The target is the ESX-1 secretion-associated protein EspD, from Mycobacteriaceae.

Target sequence: MNVSWDDTPGEPVLDHCTDTSVLSALDMYRPSTFPDEDLVQTALFTAANPSGSVAVTVLLNGQILRVELAPDISMTEAELGAEVVLIASLAQMQARAGIHTIVAALMRLKGHDPAHTASILERNLGFPSPSTLATERVKVLASCHVSDE

Starting minibinder sequence: RRSRALFLLRILKKAMGIDEFVSSDDDDDDREVFYFRNGSYGEFRLSLESSLEVLRELAENGEDDSEEERREYADMGEVFLELFDLMERQANQ

Computed backbone of the complex, before any changes:
Amino acid sequence: MNVSWDDTPGEPVLDHCTDTSVLSALDMYRPSTFPDEDLVQTALFTAANPSGSVAVTVLLNGQILRVELAPDISMTEAELGAEVVLIASLAQMQARAGIHTIVAALMRLKGHDPAHTASILERNLGFPSPSTLATERVKVLASCHVSDE
Amino acid sequence: RRSRALFLLRILKKAMGIDEFVSSDDDDDDREVFYFRNGSYGEFRLSLESSLEVLRELAENGEDDSEEERREYADMGEVFLELFDLMERQANQ
Repeated sequence: MNVSWDDTPGEPVLDHCTDTSVLSALDMYRPSTFPDEDLVQTALFTAANPSGSVAVTVLLNGQILRVELAPDISMTEAELGAEVVLIASLAQMQARAGIHTIVAALMRLKGHDPAHTASILERNLGFPSPSTLATERVKVLASCHVSDE
Repeated sequence: RRSRALFLLRILKKAMGIDEFVSSDDDDDDREVFYFRNGSYGEFRLSLESSLEVLRELAENGEDDSEEERREYADMGEVFLELFDLMERQANQ
């Protein structure tokens, strides 16, 4: 719809790929106004620790799809396990922010005030905004293992 | 490599509700890739269900809410129901 209008705060919130054809704008006319089922089903969210030695990718629904490990990790098994869980949780937070963005876009199409919608999503339902995600991501990455264990 | 997969499965099963290791892949220069499948919805499903319950309660118990607020809660509930249905199908694949 408005992917080519980057100076507009349009809300192209599905991040996996927004190169869908001009026909995708017609799909947004659907009575339910829900995004294309294929886009929801293929959205992926990847988080990695600062060294890049651990990466976790999740689906929009939070399920873990894959874990990637560098071949020369120097962490103990206990440290690696904790790091994997931490990064998996971060990836899931990114997916929850994706849900926030999708729902906010749909609610705006239904005519609701964006600020009130965002407040409900974040404060009442626990889906972080993109801005909150950015802040929390910094905190999480700062707590990753840096050989102090 | 198989011992790393079993280690990851053990940790992820305990901490994140992962049910099954699917496969691993050796491509790329440096990285090992491990694939998993959830047979359950785990913590994420509970979050979606609790969101629907919260929205229902906001819509029903907002004695002082304006008609616009009540409509927003109901509309958001509808959006979440549709999103939940799509995600449930994703989880079952």

All structures, and the effect of every sequence change, come from computational prediction rather than measurement.

## Trial 1

Changing the starting binder by Arg4Phe/Glu82Gln leaves predicted affinity about the same. In the first helix, Arg4 only grazes target Leu69, Ala70 and Pro71, whereas phenylalanine rests against Leu69. In the third helix, Gln82 loosens the contact that glutamate made with target Phe34. The starting design remains the template, the best design so far and the basis for the next change.

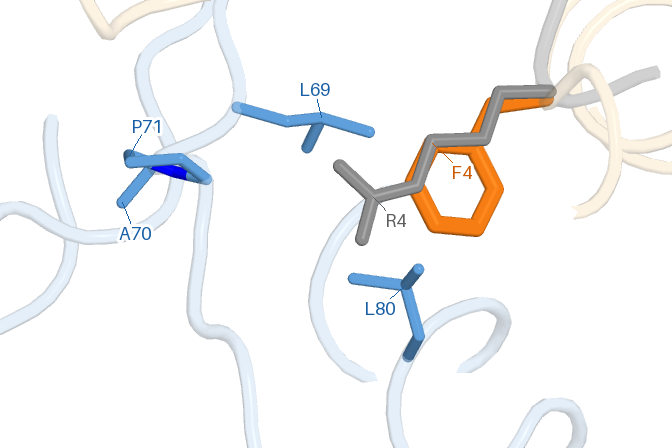
Arg4Phe near target Leu69, Ala70 and Pro71, with the old side chain in gray, the new one in orange and target residues in blue. Dashes in these pictures mark polar contacts in a single prediction; only those that persist from model to model count as bonds in the text.

## Trial 2

Phe44Ile/Asp75Glu is predicted to be harmless, but offers no advantage and is not kept. In the binder's second helix, Phe44 lies against target Asn61 and Ile99; the smaller isoleucine meets Asn61 and Gly62 instead. In the third helix, Glu75 preserves aspartate's hydrogen bond to target His112 but gives up its packing with Met107, Lys110 and His112.

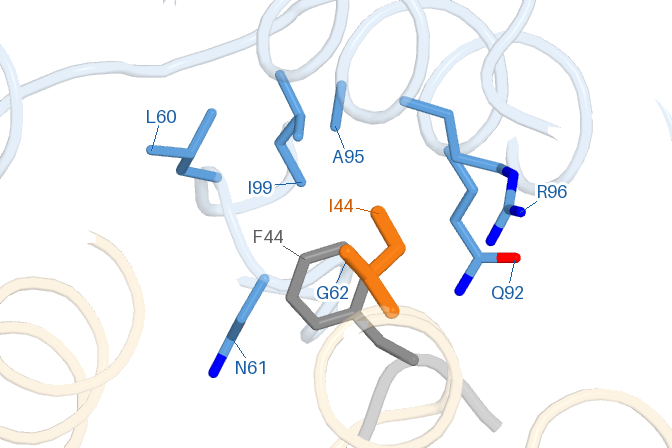
Phe44Ile with target Asn61, Gly62 and Ile99.

## Trial 3

The calculation is indifferent to Glu32Ala/Glu78Leu, so the template stands. Binder residue 32 sits in a strand and hydrogen-bonds to target Leu69 backbone to backbone, which alanine does as well as glutamate. Position 78, in the third helix, is peripheral, brushing target Lys110 as glutamate and Val22 as leucine.

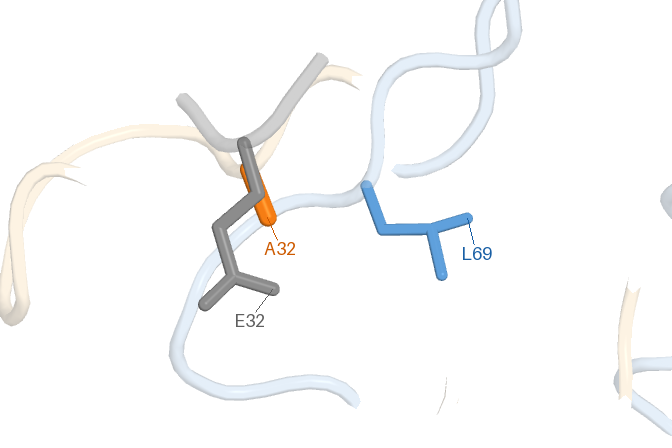
Glu32Ala beside target Leu69.

## Trial 4

Leu12Tyr/Arg31Lys scores level with the template and is set aside. Tyrosine turns a marginal contact between the first helix and target Ile64 into close packing, but binder Phe7, Leu8 and Ile11 lose contacts with the target helix. Lys31, in a loop, retains the positive charge yet loses arginine's salt bridge to target Glu68 and hydrogen bond to the Gly52 backbone. Gains and losses may cancel.

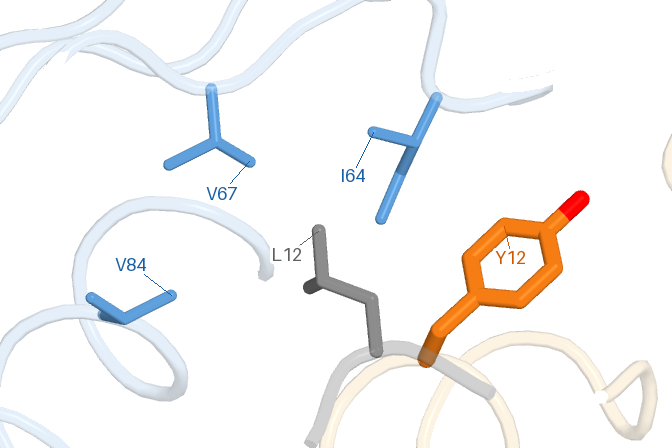
Leu12Tyr among target Ile64, Val67 and Val84.

## Trial 5

With Arg31Asn/Val33Tyr, predicted affinity holds steady, and the template is unchanged. Asparagine also gives up the bonds to target Glu68 and Gly52, which suggests that they contribute little. In the binder strand, valine touches target Arg66 and Glu68, while tyrosine keeps only Glu68.

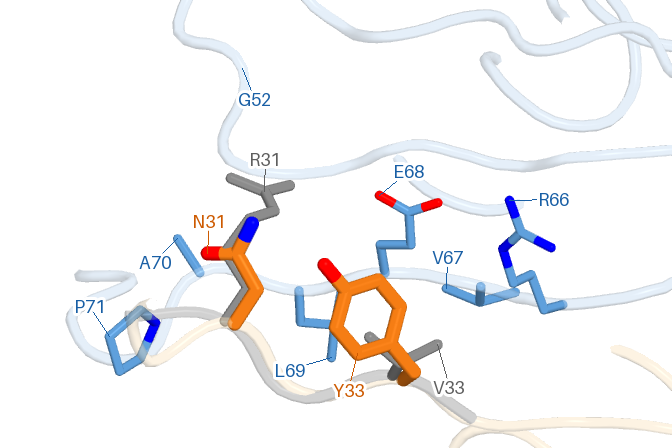
Arg31Asn/Val33Tyr with target Gly52, Arg66, Glu68 and Leu69.

## Trial 6

Ile11Gln/Leu12Arg is neutral by the score and is not adopted. Gln11 loses isoleucine's contact with target Gly81, but the long Arg12 side chain reaches Gly81 and Val85. Binder Phe7 lets go of the target helix while Leu8, Leu9 and Met16 find new partners. The first helix appears able to settle in several comparable ways.

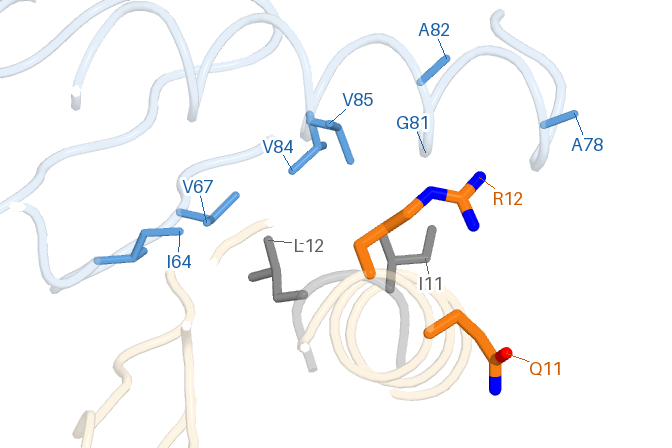
Ile11Gln/Leu12Arg near target Gly81, Val84 and Val85.

## Trial 7

Met16Val/Val33Lys is predicted neither to stabilize nor to destabilize the complex, and the template stays. Met16, in the first helix, reaches target Ile64 and Ala88, whereas the shorter valine only skims Ile64 and Gln92. Lys33 lies against target Glu68 without forming a salt bridge and loses Arg66. Neither original side chain seems essential.

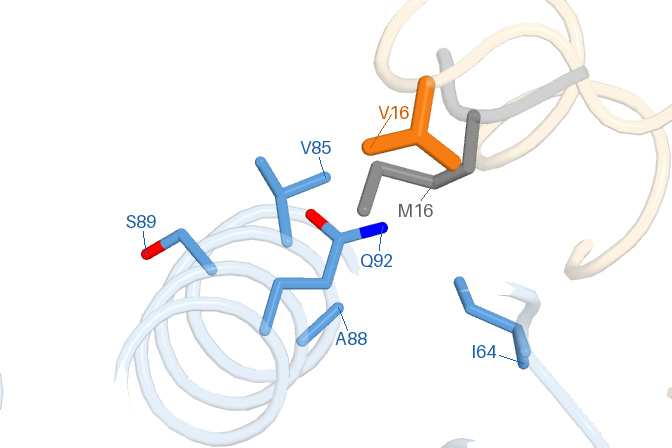
Met16Val near target Ile64, Ala88 and Gln92.

## Trial 8

Leu48Tyr/Gln93Met makes no appreciable difference to predicted affinity and is dropped. In the second helix, tyrosine loses leucine's faint contact with target Phe127. At the binder's C-terminus, methionine settles against target Val40 and Gln41, though binder Leu86 parts from target Glu37. Packing at a chain end may be too mobile to add much.

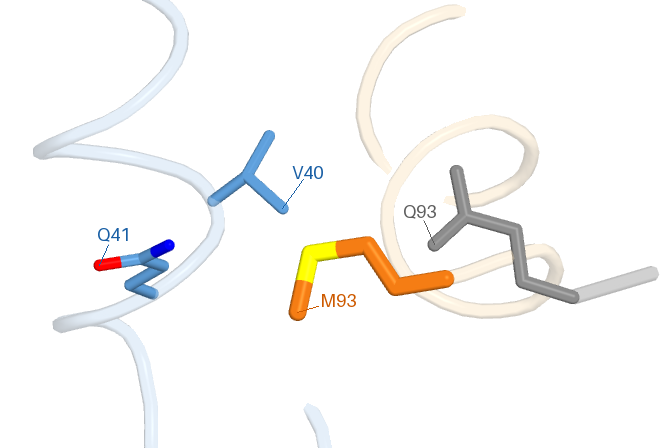
Gln93Met beside target Val40 and Gln41.

## Trial 9

Leu12Trp/Glu32Asn is predicted to be harmless, with no gain to carry forward. Tryptophan makes fuller contact than leucine with target Ile64 and Val67, but binder Leu8 loses target Val67 and Val84. As with tyrosine, extra bulk seems to come at its neighbors' expense. Asn32 keeps the backbone hydrogen bond to target Leu69.

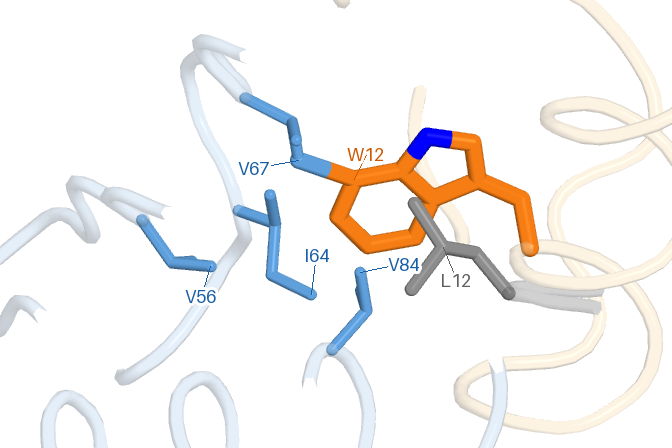
Leu12Trp among target Ile64, Val67 and Val84.

## Trial 10

Glu20Pro/Arg45Glu is favored by the calculation and becomes the template. In the second helix, Arg45 has no lasting contact with the target, whereas glutamate hydrogen-bonds to target Gln63, whose amide is a good donor for a carboxylate. Loop position 20 stays clear of the target, though proline might stiffen the loop. Binder Phe36 also gains packing with target Ile64 and Arg66, while contacts along the first helix shift. The new hydrogen bond is a plausible cause, but neither change is tested alone.

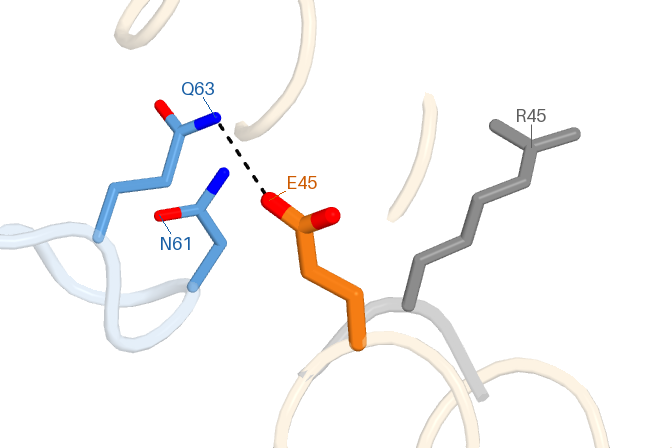
Arg45Glu with target Asn61 and Gln63.

## Trial 11

Predicted affinity decreases with Ser3Arg/Asp75Glu, and the pair is rejected. Arg3, in the first helix, forms a salt bridge to target Glu77 where serine had no partner. Glu75 keeps target Lys110 and the hydrogen bond to His112 but loses Met107, and binder Leu8, Met16 and Val54 each shed a contact. Because Asp75Glu was tolerated in trial 2, the longer side chain is not clearly at fault.

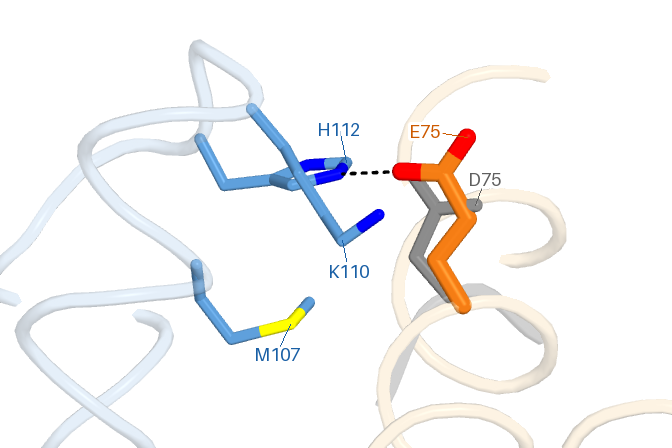
Asp75Glu with target Met107, Lys110 and His112.

## Trial 12

Leu8Tyr/Val33Gln is predicted to stabilize the complex, and both changes join the template. In the first helix, Tyr8 keeps leucine's contact with target Leu69, adds Leu80 and hydrogen-bonds to the Ala70 backbone. Tyrosine suits such a site, with a ring for the hydrophobic surface and a hydroxyl for its polar rim. Gln33 has only glancing contacts, losing valine's packing with target Arg66 and Glu68, while binder Met87 gains target Ile99. Tyr8 is the likelier contributor, although its effect is not isolated.

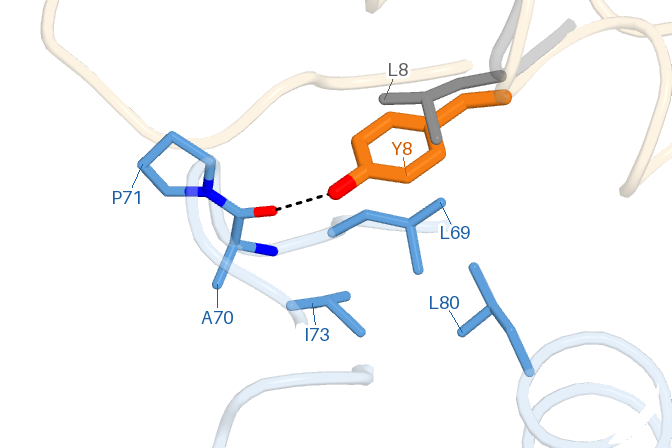
Leu8Tyr with target Leu69, Ala70 and Leu80.

## Trial 13

Arg10Lys/Met87Ala is inferior by the score and is discarded. In the first helix, lysine fails to maintain arginine's salt bridge to target Glu77. In the third, alanine still touches target Leu60 and Asn61 but cannot reach Ile99 as methionine does. Either loss could account for the decline.

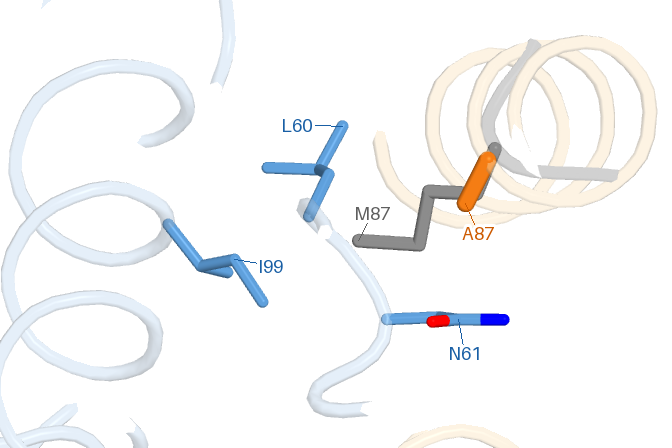
Met87Ala with target Leu60, Asn61 and Ile99.

## Trial 14

Phe36Leu/Phe44Ile is predicted to be very harmful, so the template is retained. Leu36 preserves the strand's backbone bond to target Leu65 and contact with Ile64, but loses Arg66 and Val67. Phe44 in this template nestles among target Asn61, Gly62, Gln92, Ala95, Arg96 and Ile99, and isoleucine holds none of them. The hydrogen bond from binder Glu45 to target Gln63 also disappears.

Phe44Ile was tolerated in trial 2, when the ring was less extensively engaged. The damage may therefore reflect its larger role here, the shrinking of Phe36, or both.

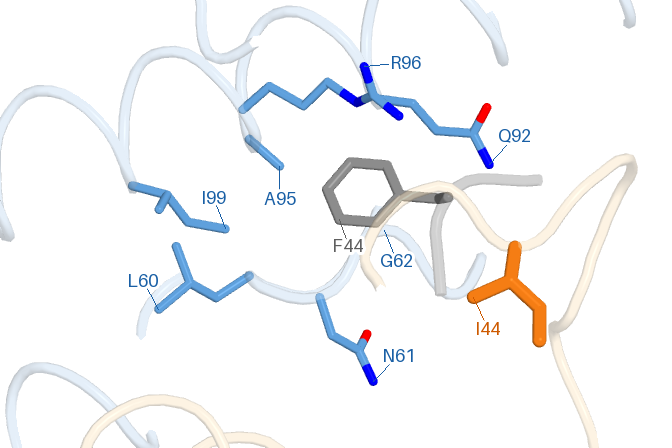
Phe44Ile with target Asn61, Gly62, Gln92, Ala95, Arg96 and Ile99.

## Trial 15

The calculation disfavors Glu82Gln/Leu83Phe, which is not kept. Position 82 has no persistent target contact either way, and glutamine was tolerated in trial 1, so suspicion falls on its neighbor in the third helix. Leu83 touches target Val40; phenylalanine extends to Ile99, Ile102 and Val103 as well, while binder Met87 loses target Ile99. The ring may crowd this groove despite the added contact.

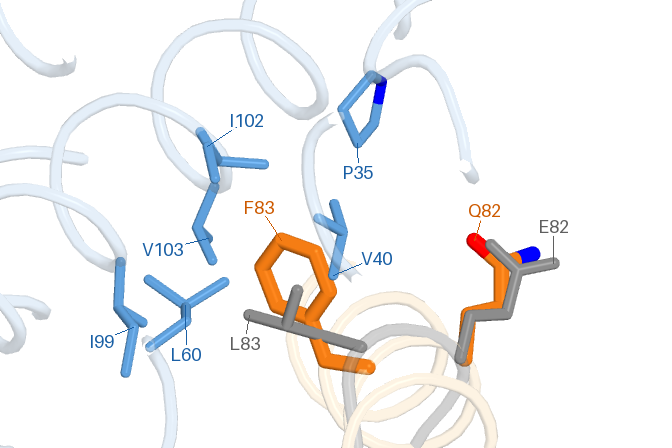
Leu83Phe among target Val40, Ile99, Ile102 and Val103.

## Trial 16

Arg1Ser/Ser3Arg leaves predicted affinity essentially unchanged, and the template stays. Neither N-terminal position engages the target before or after. The salt bridge from Arg3 to target Glu77 seen in trial 11 does not recur, so it seems an unreliable interaction.

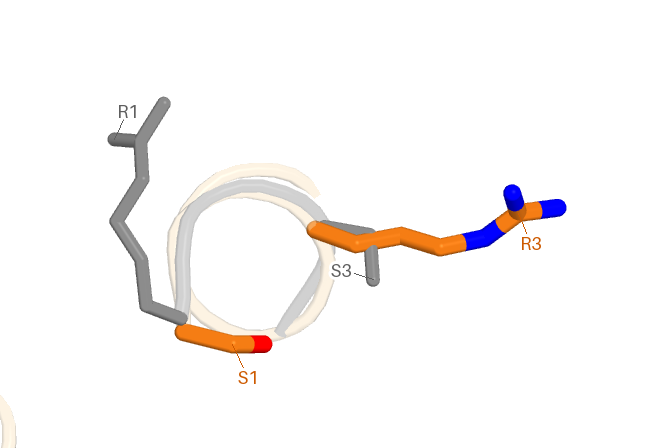
Arg1Ser/Ser3Arg, with no target residue close enough to be drawn.

## Trial 17

Phe34His/Ser47Asp is predicted to destabilize the complex and is rejected. In the binder strand, the smaller, more polar histidine keeps the backbone bond to target Val67 but loses phenylalanine's packing with Leu69. In the second helix, aspartate replaces serine's hydrogen bond to target Arg96 with a salt bridge. Binder Met87 also loses target Ile99. The lost hydrophobic contacts may outweigh the charge pair, though aspartate could carry a cost of its own.

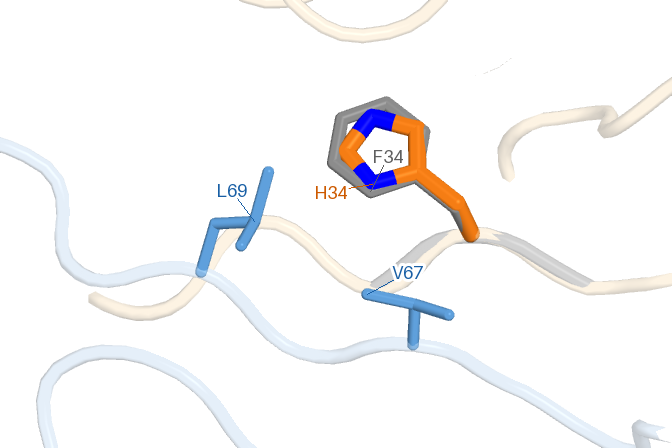
Phe34His beside target Val67 and Leu69.

## What the target wants

The best design is the template from trial 12, carrying Leu8Tyr/Glu20Pro/Val33Gln/Arg45Glu. It is far superior to the starting design by the score, and its interface is predicted with confidence.

Final sequence: RRSRALFYLRILKKAMGIDPFVSSDDDDDDREQFYFRNGSYGEFELSLESSLEVLRELAENGEDDSEEERREYADMGEVFLELFDLMERQANQ

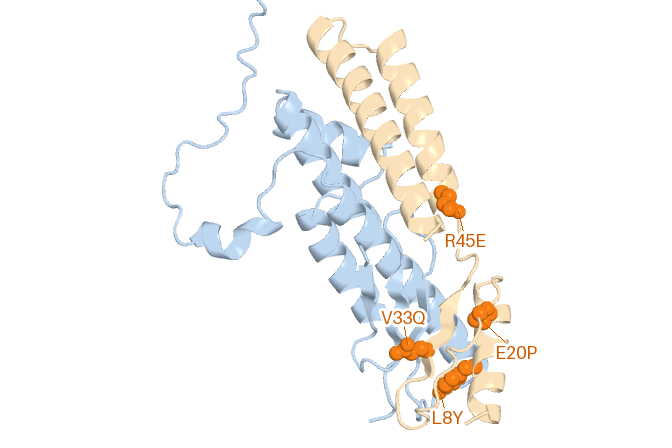
The final complex, with the target in pale blue, the binder in pale orange and side chains that differ from the start as orange spheres.

The predictions favor a binder that pairs a strand with target Leu65, Val67 and Leu69 and surrounds it with hydrophobic packing. Binder positions 32, 34 and 36 supply the backbone bonds, with phenylalanines at 34 and 36 covering target Leu69, Ile64 and Val67. The favored design also has tyrosine at 8 reaching target Leu80 and the Ala70 backbone, phenylalanine at 44 between target Asn61 and Ile99, and glutamate at 45 accepting a hydrogen bond from target Gln63. Binder Arg10 pairs with target Glu77.

In the third helix, the models favor keeping the medium-sized Leu83 against target Val40 and the long Met87 against target Ile99. Binder Met76, Val79 and Phe80 cover the hydrophobic surface around target Val103, Met107 and Leu121, and binder Glu72 hydrogen-bonds to target His116 and Thr117, although these positions are never varied. Binder positions 12, 31, 32 and 33 accept diverse side chains.

Since every change comes paired with another, individual preferences remain inferences. With that caution, the predictions argue against shrinking the binder's interface phenylalanines, shortening Met87 or enlarging Leu83, and against relying on a new salt bridge to make up for lost packing.